Designing a minibinder against a Chaetomiaceae AA1-like domain-containing protein

The target is an AA1-like domain-containing protein from Chaetomiaceae.

Target sequence: MQFTLVALLGLASLATATAPLEPWQVSRLGTFSPSGRPNSTTISVLNTTISDPNDAVVPAAICVATFEAFEPYPYGDVVYKCSEVPGQLWSLRILEANNGNPSSPTTNFRLEFTQNKGAEGGVFVGAESFHVGDNMSGVCGGSGVCSWGLKAELVPVLVKQALVEVGV

Starting binder: NALTAEEIDELAEIFFANMKEFVDDIEDDGEFLADGGEDFIDEFLDQARNIDFETFKDEFKDYAANGTPFFFFFFQ

Predicted starting complex, target first:
Amino acid sequence: MQFTLVALLGLASLATATAPLEPWQVSRLGTFSPSGRPNSTTISVLNTTISDPNDAVVPAAICVATFEAFEPYPYGDVVYKCSEVPGQLWSLRILEANNGNPSSPTTNFRLEFTQNKGAEGGVFVGAESFHVGDNMSGVCGGSGVCSWGLKAELVPVLVKQALVEVGV
Amino acid sequence: NALTAEEIDELAEIFFANMKEFVDDIEDDGEFLADGGEDFIDEFLDQARNIDFETFKDEFKDYAANGTPFFFFFFQ
């Protein structure tokens, strides 16, 4: 009887729910890839906008990546900066796709976002997939200069985050 | 480490150059994968063709600082 009562109180304590976090929202994503012709740029670009609805009064972060438009691509090796957001330090990595199709950092990739909320707020990480023909579309010129972005009807793209470190 | 004002200025130059190369390619060689957006592309090209770098940079910086809608790419 005492162990049963303690176990029930213990289970009730463990069952006290913390409010579930709303996923992050990607409201914009654009990529650009150059043609590869002589005298054209060799730099691809990616820009994206992410917001945390759990902190609705803070503005969205703008994250930007630039990289060479040829292999080796910066999968996982480069941490890209984002715009200043009060109380939050955002960063971005580009990762290989995991959908069985060939990866490309402008047409078939994942983005991993890291949000550092400071000593008392924790560090969160979330990733999501982006793929031309799925959630992205765009326009190329005849020489192969391409601009890709999110399909408007699929915005915002939700990114499920998880706490990975308490207060850094 | 958030983006600094100097880094944003450098990025604006890169984005402007890429936009101009994109406009030139579309104008010279046409477009592929346009999704019902011929009028939409013409409107974008008109704006992108005529914007100077200083105006572009100011808008890019406002986008980076405030999330203000900026890019004339209708696919984002």
């Amino acid at each position: 009887m005492q162990f049963t009562l303690v176990a029930l109180l213990g289970l009730a304590s463990l069952a006290t729910a913390t409010a579930p976090l709303e996923p992050w929202q990607v409201s914009r994503l654009g990529t650009f890839s150059p043609s590869g012709r002589p005298n054209s740029t060799t730099i691809s670009v990616l820009n994206t906008t992410i917001s945390d609805p759990n902190d609705a009064v803070v503005p969205a972060a703008i994250c930007v990546a630039t990289f060479e438009a040829f292999e080796p691509y910066p999968y996982g090796d480069v941490v890209y900066k984002c715009s200043e957001v009060p109380g939050q330090l955002w960063s971005l990595r580009i990762l290989e796709a995991n959908n069985g199709n060939p990866s490309s950092p402008t047409t078939n990739f994942r983005l991993e976002f890291t949000q550092n909320k400071g000593a008392e707020g924790g560090v969160f990480v979330g990733a999501e997939s982006f793929h031309v023909g799925d959630n992205m579309s765009g326009v190329c010129g005849g020489s192969g200069v391409c601009s890709w972005g999110l399909k408007a009807e699929l915005v915002p793209v939700l990114v499920k985050q998880a706490l990975v470190e308490v207060g850094v | 480490n958030a983006l600094t004002a100097e880094e944003i200025d450098e990025l604006a130059e890169i984005f402007f150059a890429n936009m101009k190369e994109f406009v030139d390619d579309i104008e010279d060689d046409g477009e592929f994968l346009a999704d019902g957006g011929e009028d939409f592309i013409d409107e974008f090209l008109d704006q992108a063709r005529n914007i100077d770098f200083e105006t572009f940079k100011d808008e890019f910086k406002d986008y980076a600082a405030n999330g203000t809608p900026f890019f004339f790419f209708f696919f984002q």

All structures and binding effects here are predicted by computation rather than measured in a laboratory.

1. The first variant changes the binder's phenylalanine 15 to leucine, tyrosine 63 to phenylalanine and phenylalanine 71 to tyrosine. It is predicted to impair binding greatly, so the starting design remains the running best. Without its hydroxyl, residue 63 loses hydrogen bonds to target Asn47 and Thr49, a plausible cost. Leu15 keeps target Val45 but loses Asn47 and Val64, while residue 71 makes no steady contact either way.

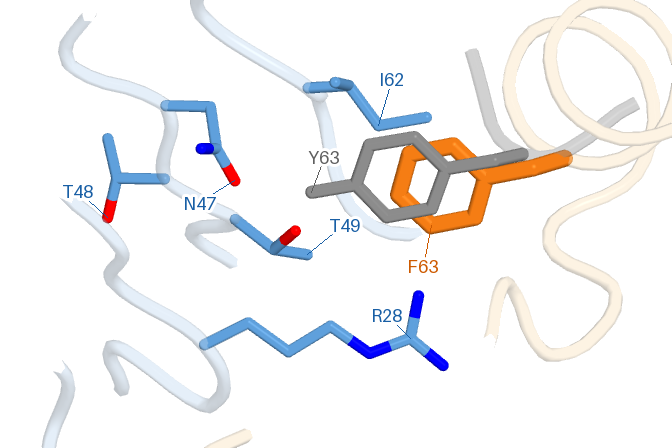
Tyrosine 63 to phenylalanine near target Arg28, Asn47, Thr49 and Ile62, with the old side chain gray, the new one orange and target residues blue. These views use one predicted model apiece and draw its polar contacts as dashes; the text counts only contacts that most of the models share.

2. Alanine 2 to methionine, isoleucine 41 to phenylalanine and proline 69 to leucine strongly destabilize the predicted complex. Ala2 originally rests against target Glu84, while Ile41 and Pro69 only graze the target. No reliable binding arrangement emerges, so contacts cannot identify the cause.

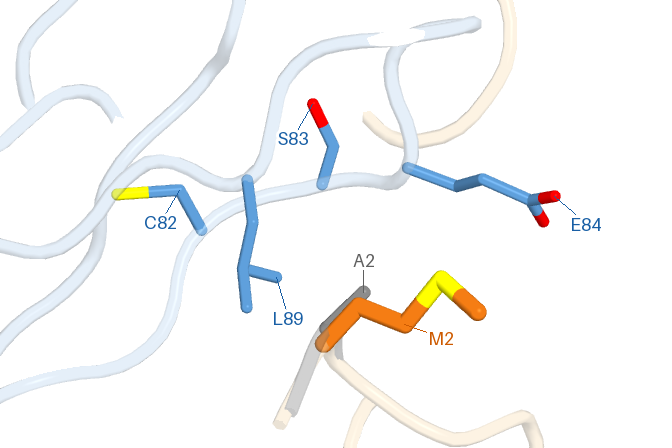
Alanine 2 to methionine near target Ser83, Glu84 and Leu89.

3. With leucine 3 to tryptophan and aspartate 25 to tyrosine, the modelled interaction gets weaker. Trp3 touches more of the target but loses the backbone hydrogen bond to its Cys82. Asp25, in the first helix, hydrogen-bonds to the target backbone from Gly142 through Val145, and Tyr25 only packs nearby. A compact carboxylate probably suits that turn better than a ring.

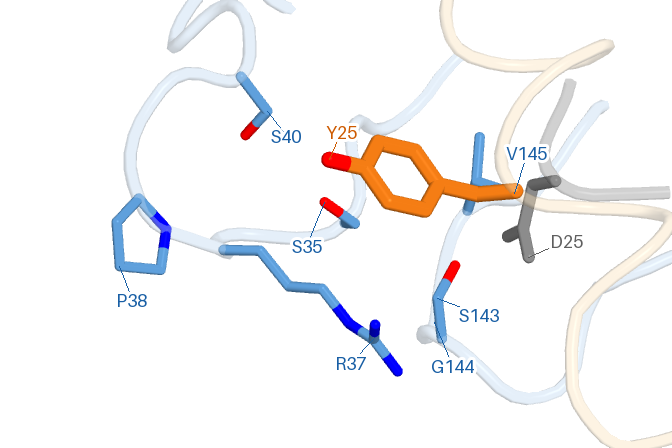
Aspartate 25 to tyrosine near target Ser35, Arg37, Ser143 and Val145.

4. Phenylalanine 22 to threonine, alanine 64 to tryptophan and glutamine 76 to phenylalanine are predicted to impair binding severely. The binder's placement becomes uncertain. Threonine may be too small to replace Phe22 against target Phe32, Val139, Val145 and Ser147, although the other edits could also be responsible.

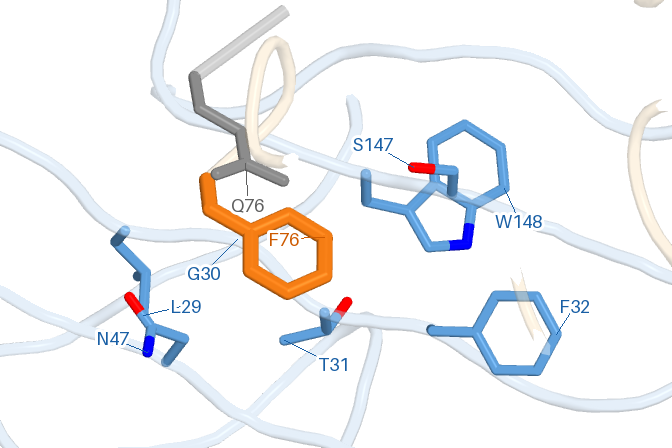
Glutamine 76 to phenylalanine near target Leu29, Phe32 and Trp148.

5. After asparagine 1 to phenylalanine and phenylalanine 75 to methionine, the modelled interaction is much weaker. Phe1 settles against target Leu89, but Met75 gives up the old ring's packing on target Gly138 and Val139 and merely brushes Ser147. Residue 75 seems to get little in exchange.

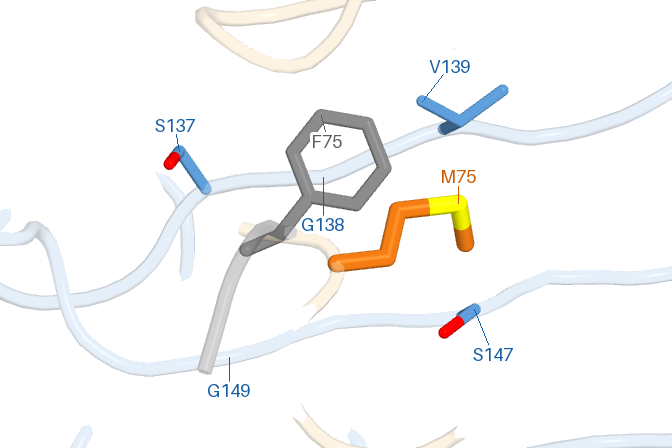
Phenylalanine 75 to methionine near target Gly138, Val139 and Ser147.

6. Phenylalanine 15 to leucine, glycine 30 to arginine and glutamine 76 to arginine are predicted to destabilize the complex greatly. Leu15 again keeps only target Val45, and Arg76 loses target Leu29. The backbone hydrogen bond to target Gly142 shifts from binder residue 30 to Asp29, perhaps because arginine cannot bend the loop as glycine does.

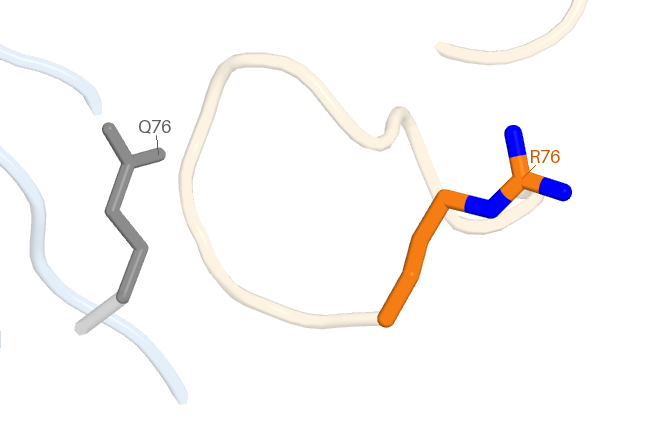
Glutamine 76 to arginine, with the old binder overlaid on the new pose and no target residue close enough to draw.

7. Changing alanine 2 to isoleucine, isoleucine 14 to valine and phenylalanine 32 to methionine sharply impairs predicted binding. In the running best, Ile14 meets target Thr66, and binder Phe32 both packs against target Cys140 and hydrogen-bonds to its backbone. The variant has no dependable pose, leaving the cause open.

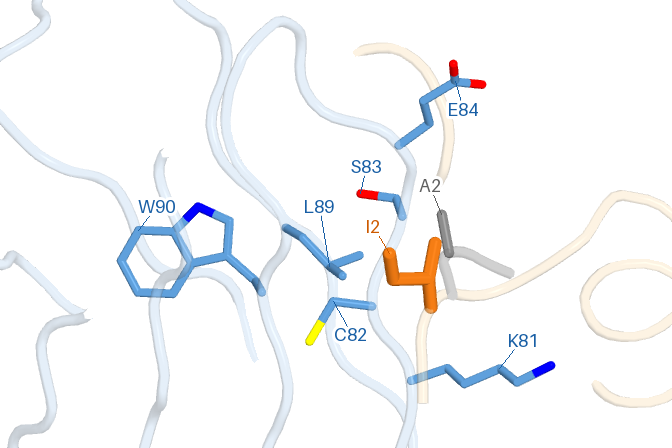
Alanine 2 to isoleucine, overlaid on the earlier design's pose, near target Cys82, Glu84 and Leu89.

8. Phenylalanine 15 to tryptophan, aspartate 25 to histidine and alanine 34 to lysine make the modelled interaction far weaker. The binder cannot be placed with confidence. As in variant 3, a ring replaces the carboxylate that holds the target's Gly142 to Val145 turn, but the two other enlarged side chains may also interfere.

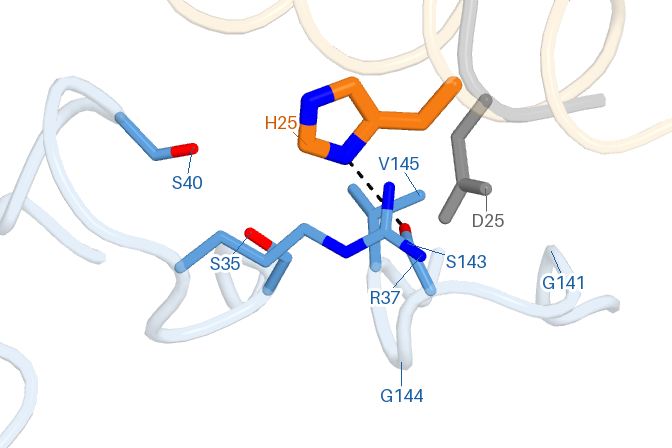
Aspartate 25 to histidine near target Arg37, Ser143, Gly144 and Val145.

9. Glutamate 7 to glutamine, phenylalanine 71 to tyrosine and glutamine 76 to glutamate bring a large predicted loss of binding. Neutral Gln7 cannot reproduce the salt bridge to target Lys81, and Glu76 adds charge where glutamine touched target Leu29. Without a trustworthy pose, both explanations are tentative.

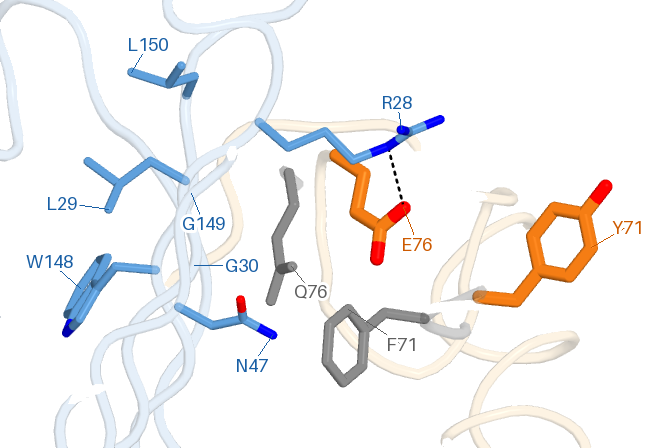
Glutamine 76 to glutamate and phenylalanine 71 to tyrosine near target Arg28, Leu29 and Trp148.

10. Phenylalanine 71 to alanine and phenylalanine 75 to tyrosine are predicted to destabilize the complex. Tyr75 keeps target Gly138 but trades nonpolar Val139 for Ser137, with no hydrogen bond to compensate. Residue 71 still makes no lasting target contact, so any effect there is probably indirect.

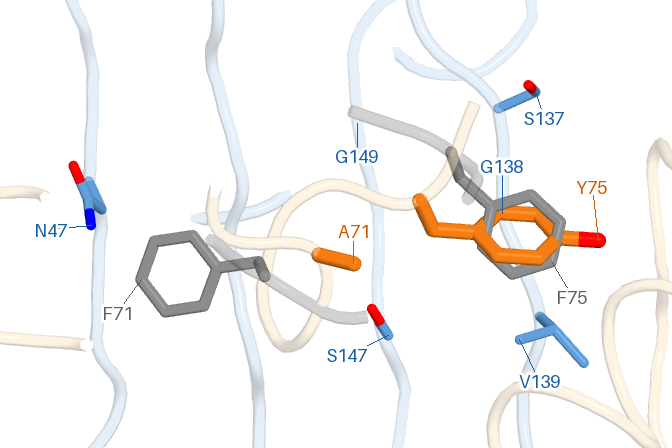
Phenylalanine 75 to tyrosine and phenylalanine 71 to alanine near target Ser137, Gly138 and Val139.

11. With alanine 2 to leucine, phenylalanine 32 to leucine and phenylalanine 71 to isoleucine, the modelled interaction weakens greatly. No convincing pose results. Like variant 7, this one enlarges Ala2 and removes the ring beside target Cys140, so those effects cannot be separated.

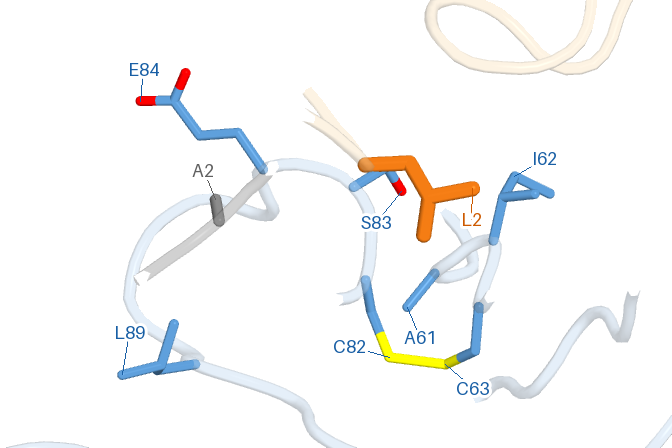
Alanine 2 to leucine, overlaid on the earlier design's pose, near target Ile62, Glu84 and Leu89.

12. Phenylalanine 22 to methionine, leucine 33 to histidine and phenylalanine 75 to tyrosine are predicted to impair binding heavily. His33 gains a backbone hydrogen bond to target Cys140, but Met22 loses target Phe32, and Tyr75 leaves Gly138 and Val139 to skim Leu150 and Ala152. Binder Leu3 also lets go of target Lys81 and Cys82, suggesting a wider shift.

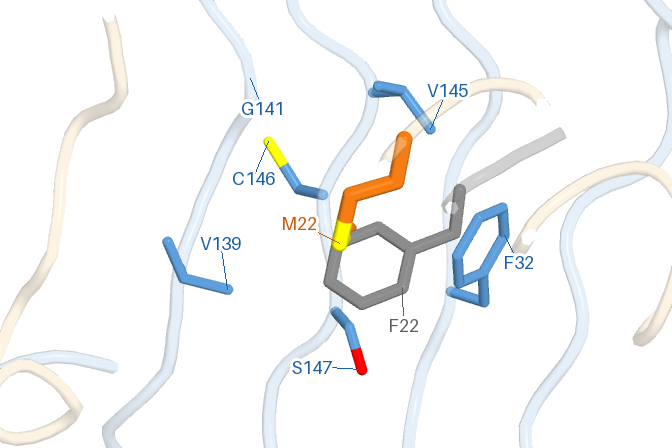
Phenylalanine 22 to methionine near target Phe32, Val139, Val145 and Ser147.

13. Phenylalanine 15 to isoleucine, alanine 64 to isoleucine and phenylalanine 75 to asparagine are predicted to improve binding, and this becomes the running best. Asn75 leaves the old ring's site and hydrogen-bonds to the backbone of target Ser27 and Leu29, a job its small amide suits. Binder Gln76 gains packing on target Ser137, Gly138 and Gly149, and Ile64 firms up a glancing contact with target Ile62. No edit can be credited alone. Ile15 keeps only target Val45, just as leucine did, so that lost packing probably does not by itself explain variants 1 and 6.

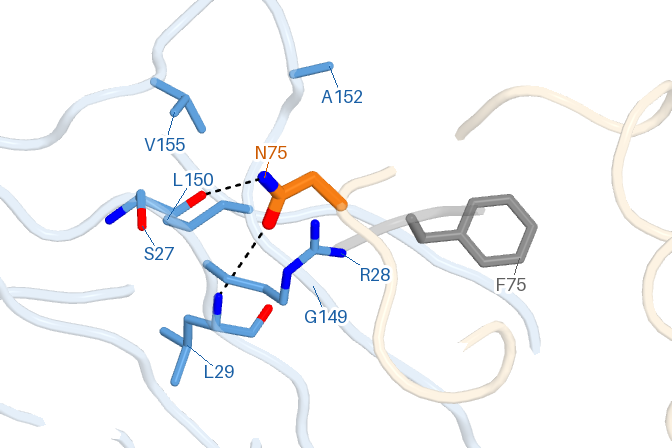
Phenylalanine 75 to asparagine near target Ser27, Arg28, Leu29 and Leu150.

14. Adding leucine 3 to isoleucine and alanine 34 to valine makes the modelled interaction stronger, and both edits join the running best. Ile3 preserves the contacts with target Lys81 and Cys82. Where alanine hardly reached the target, Val34 forms a backbone hydrogen bond with its Gly138 and packs on Trp148. Binder Leu33 and Asp35 also engage target Val139 and Gly133, respectively. Valine favors strands and may steady this pairing, though it is not tested alone.

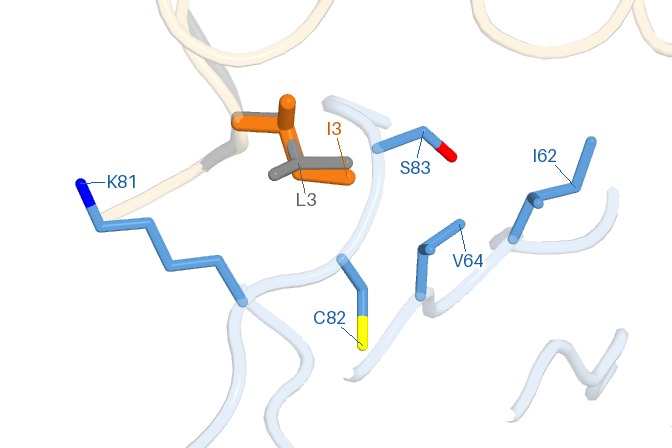
Leucine 3 to isoleucine near target Val64, Lys81 and Cys82.

15. Phenylalanine 32 to leucine, phenylalanine 60 to arginine and phenylalanine 74 to leucine are predicted to destabilize the complex severely, and are dropped. The pose becomes unreliable, as it does whenever the binder's Phe32 beside target Cys140 is replaced. Phe60 and Phe74 have only faint target contacts but might support the binder's fold.

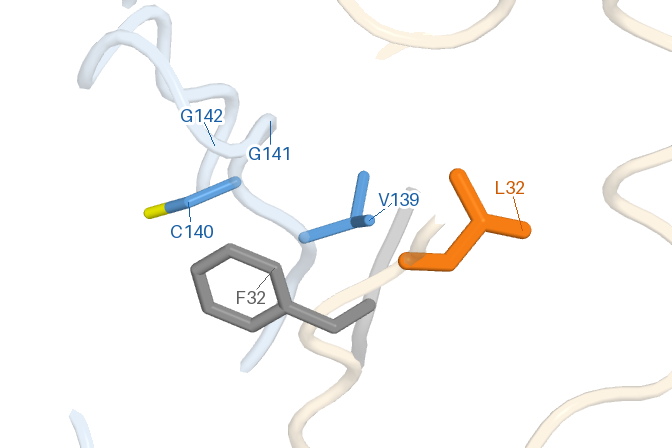
Phenylalanine 32 to leucine near target Val139, Cys140 and Gly141.

The best design overall is variant 14, which carries Ile3, Ile15, Val34, Ile64 and Asn75. It has a confidently modelled interface and is predicted to bind far better than the start.

Final binder: NAITAEEIDELAEIIFANMKEFVDDIEDDGEFLVDGGEDFIDEFLDQARNIDFETFKDEFKDYIANGTPFFFFFNQ

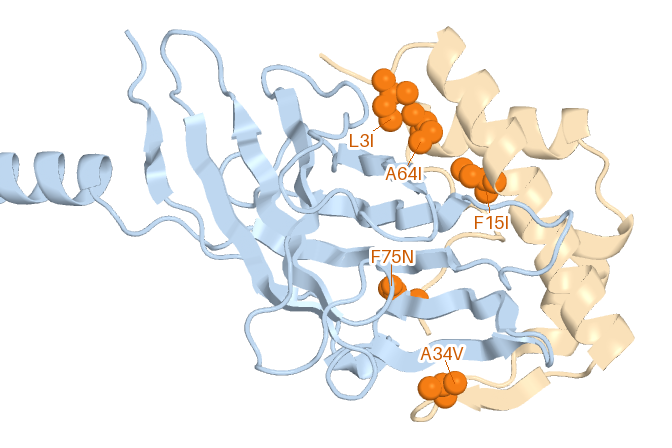
The final complex, with the target pale blue, the binder pale orange and side chains that differ from the start as orange spheres.

Since every variant combines edits, the advice for single positions is inferred. The predictions favor a first helix with Glu7 opposite target Lys81, nonpolar residues at 11, 14 and 15, and aromatic Phe22 against target Phe32, Val139 and Val145. Asp25 holds the target's Gly142 to Val145 turn, with Asp29 pairing with target Arg37 nearby.

They also favor a strand that pairs with target Gly138 and Cys140, led by flexible Gly30 and carrying Phe32 and Val34. Binder Ile3 suits target Lys81 and Cys82, while Tyr63 supplies a hydroxyl to target Asn47 and, with Ile64, covers target Ile62. At the tail, the amides Asn75 and Gln76 meet exposed target backbone.

The predictions argue against enlarging Ala2, placing a ring at 25, removing the rings at 22 and 32, or putting a charged or aromatic side chain at 76. Extra bulk alone brings no predicted gain, whereas both gains come with new hydrogen bonds to the target's backbone.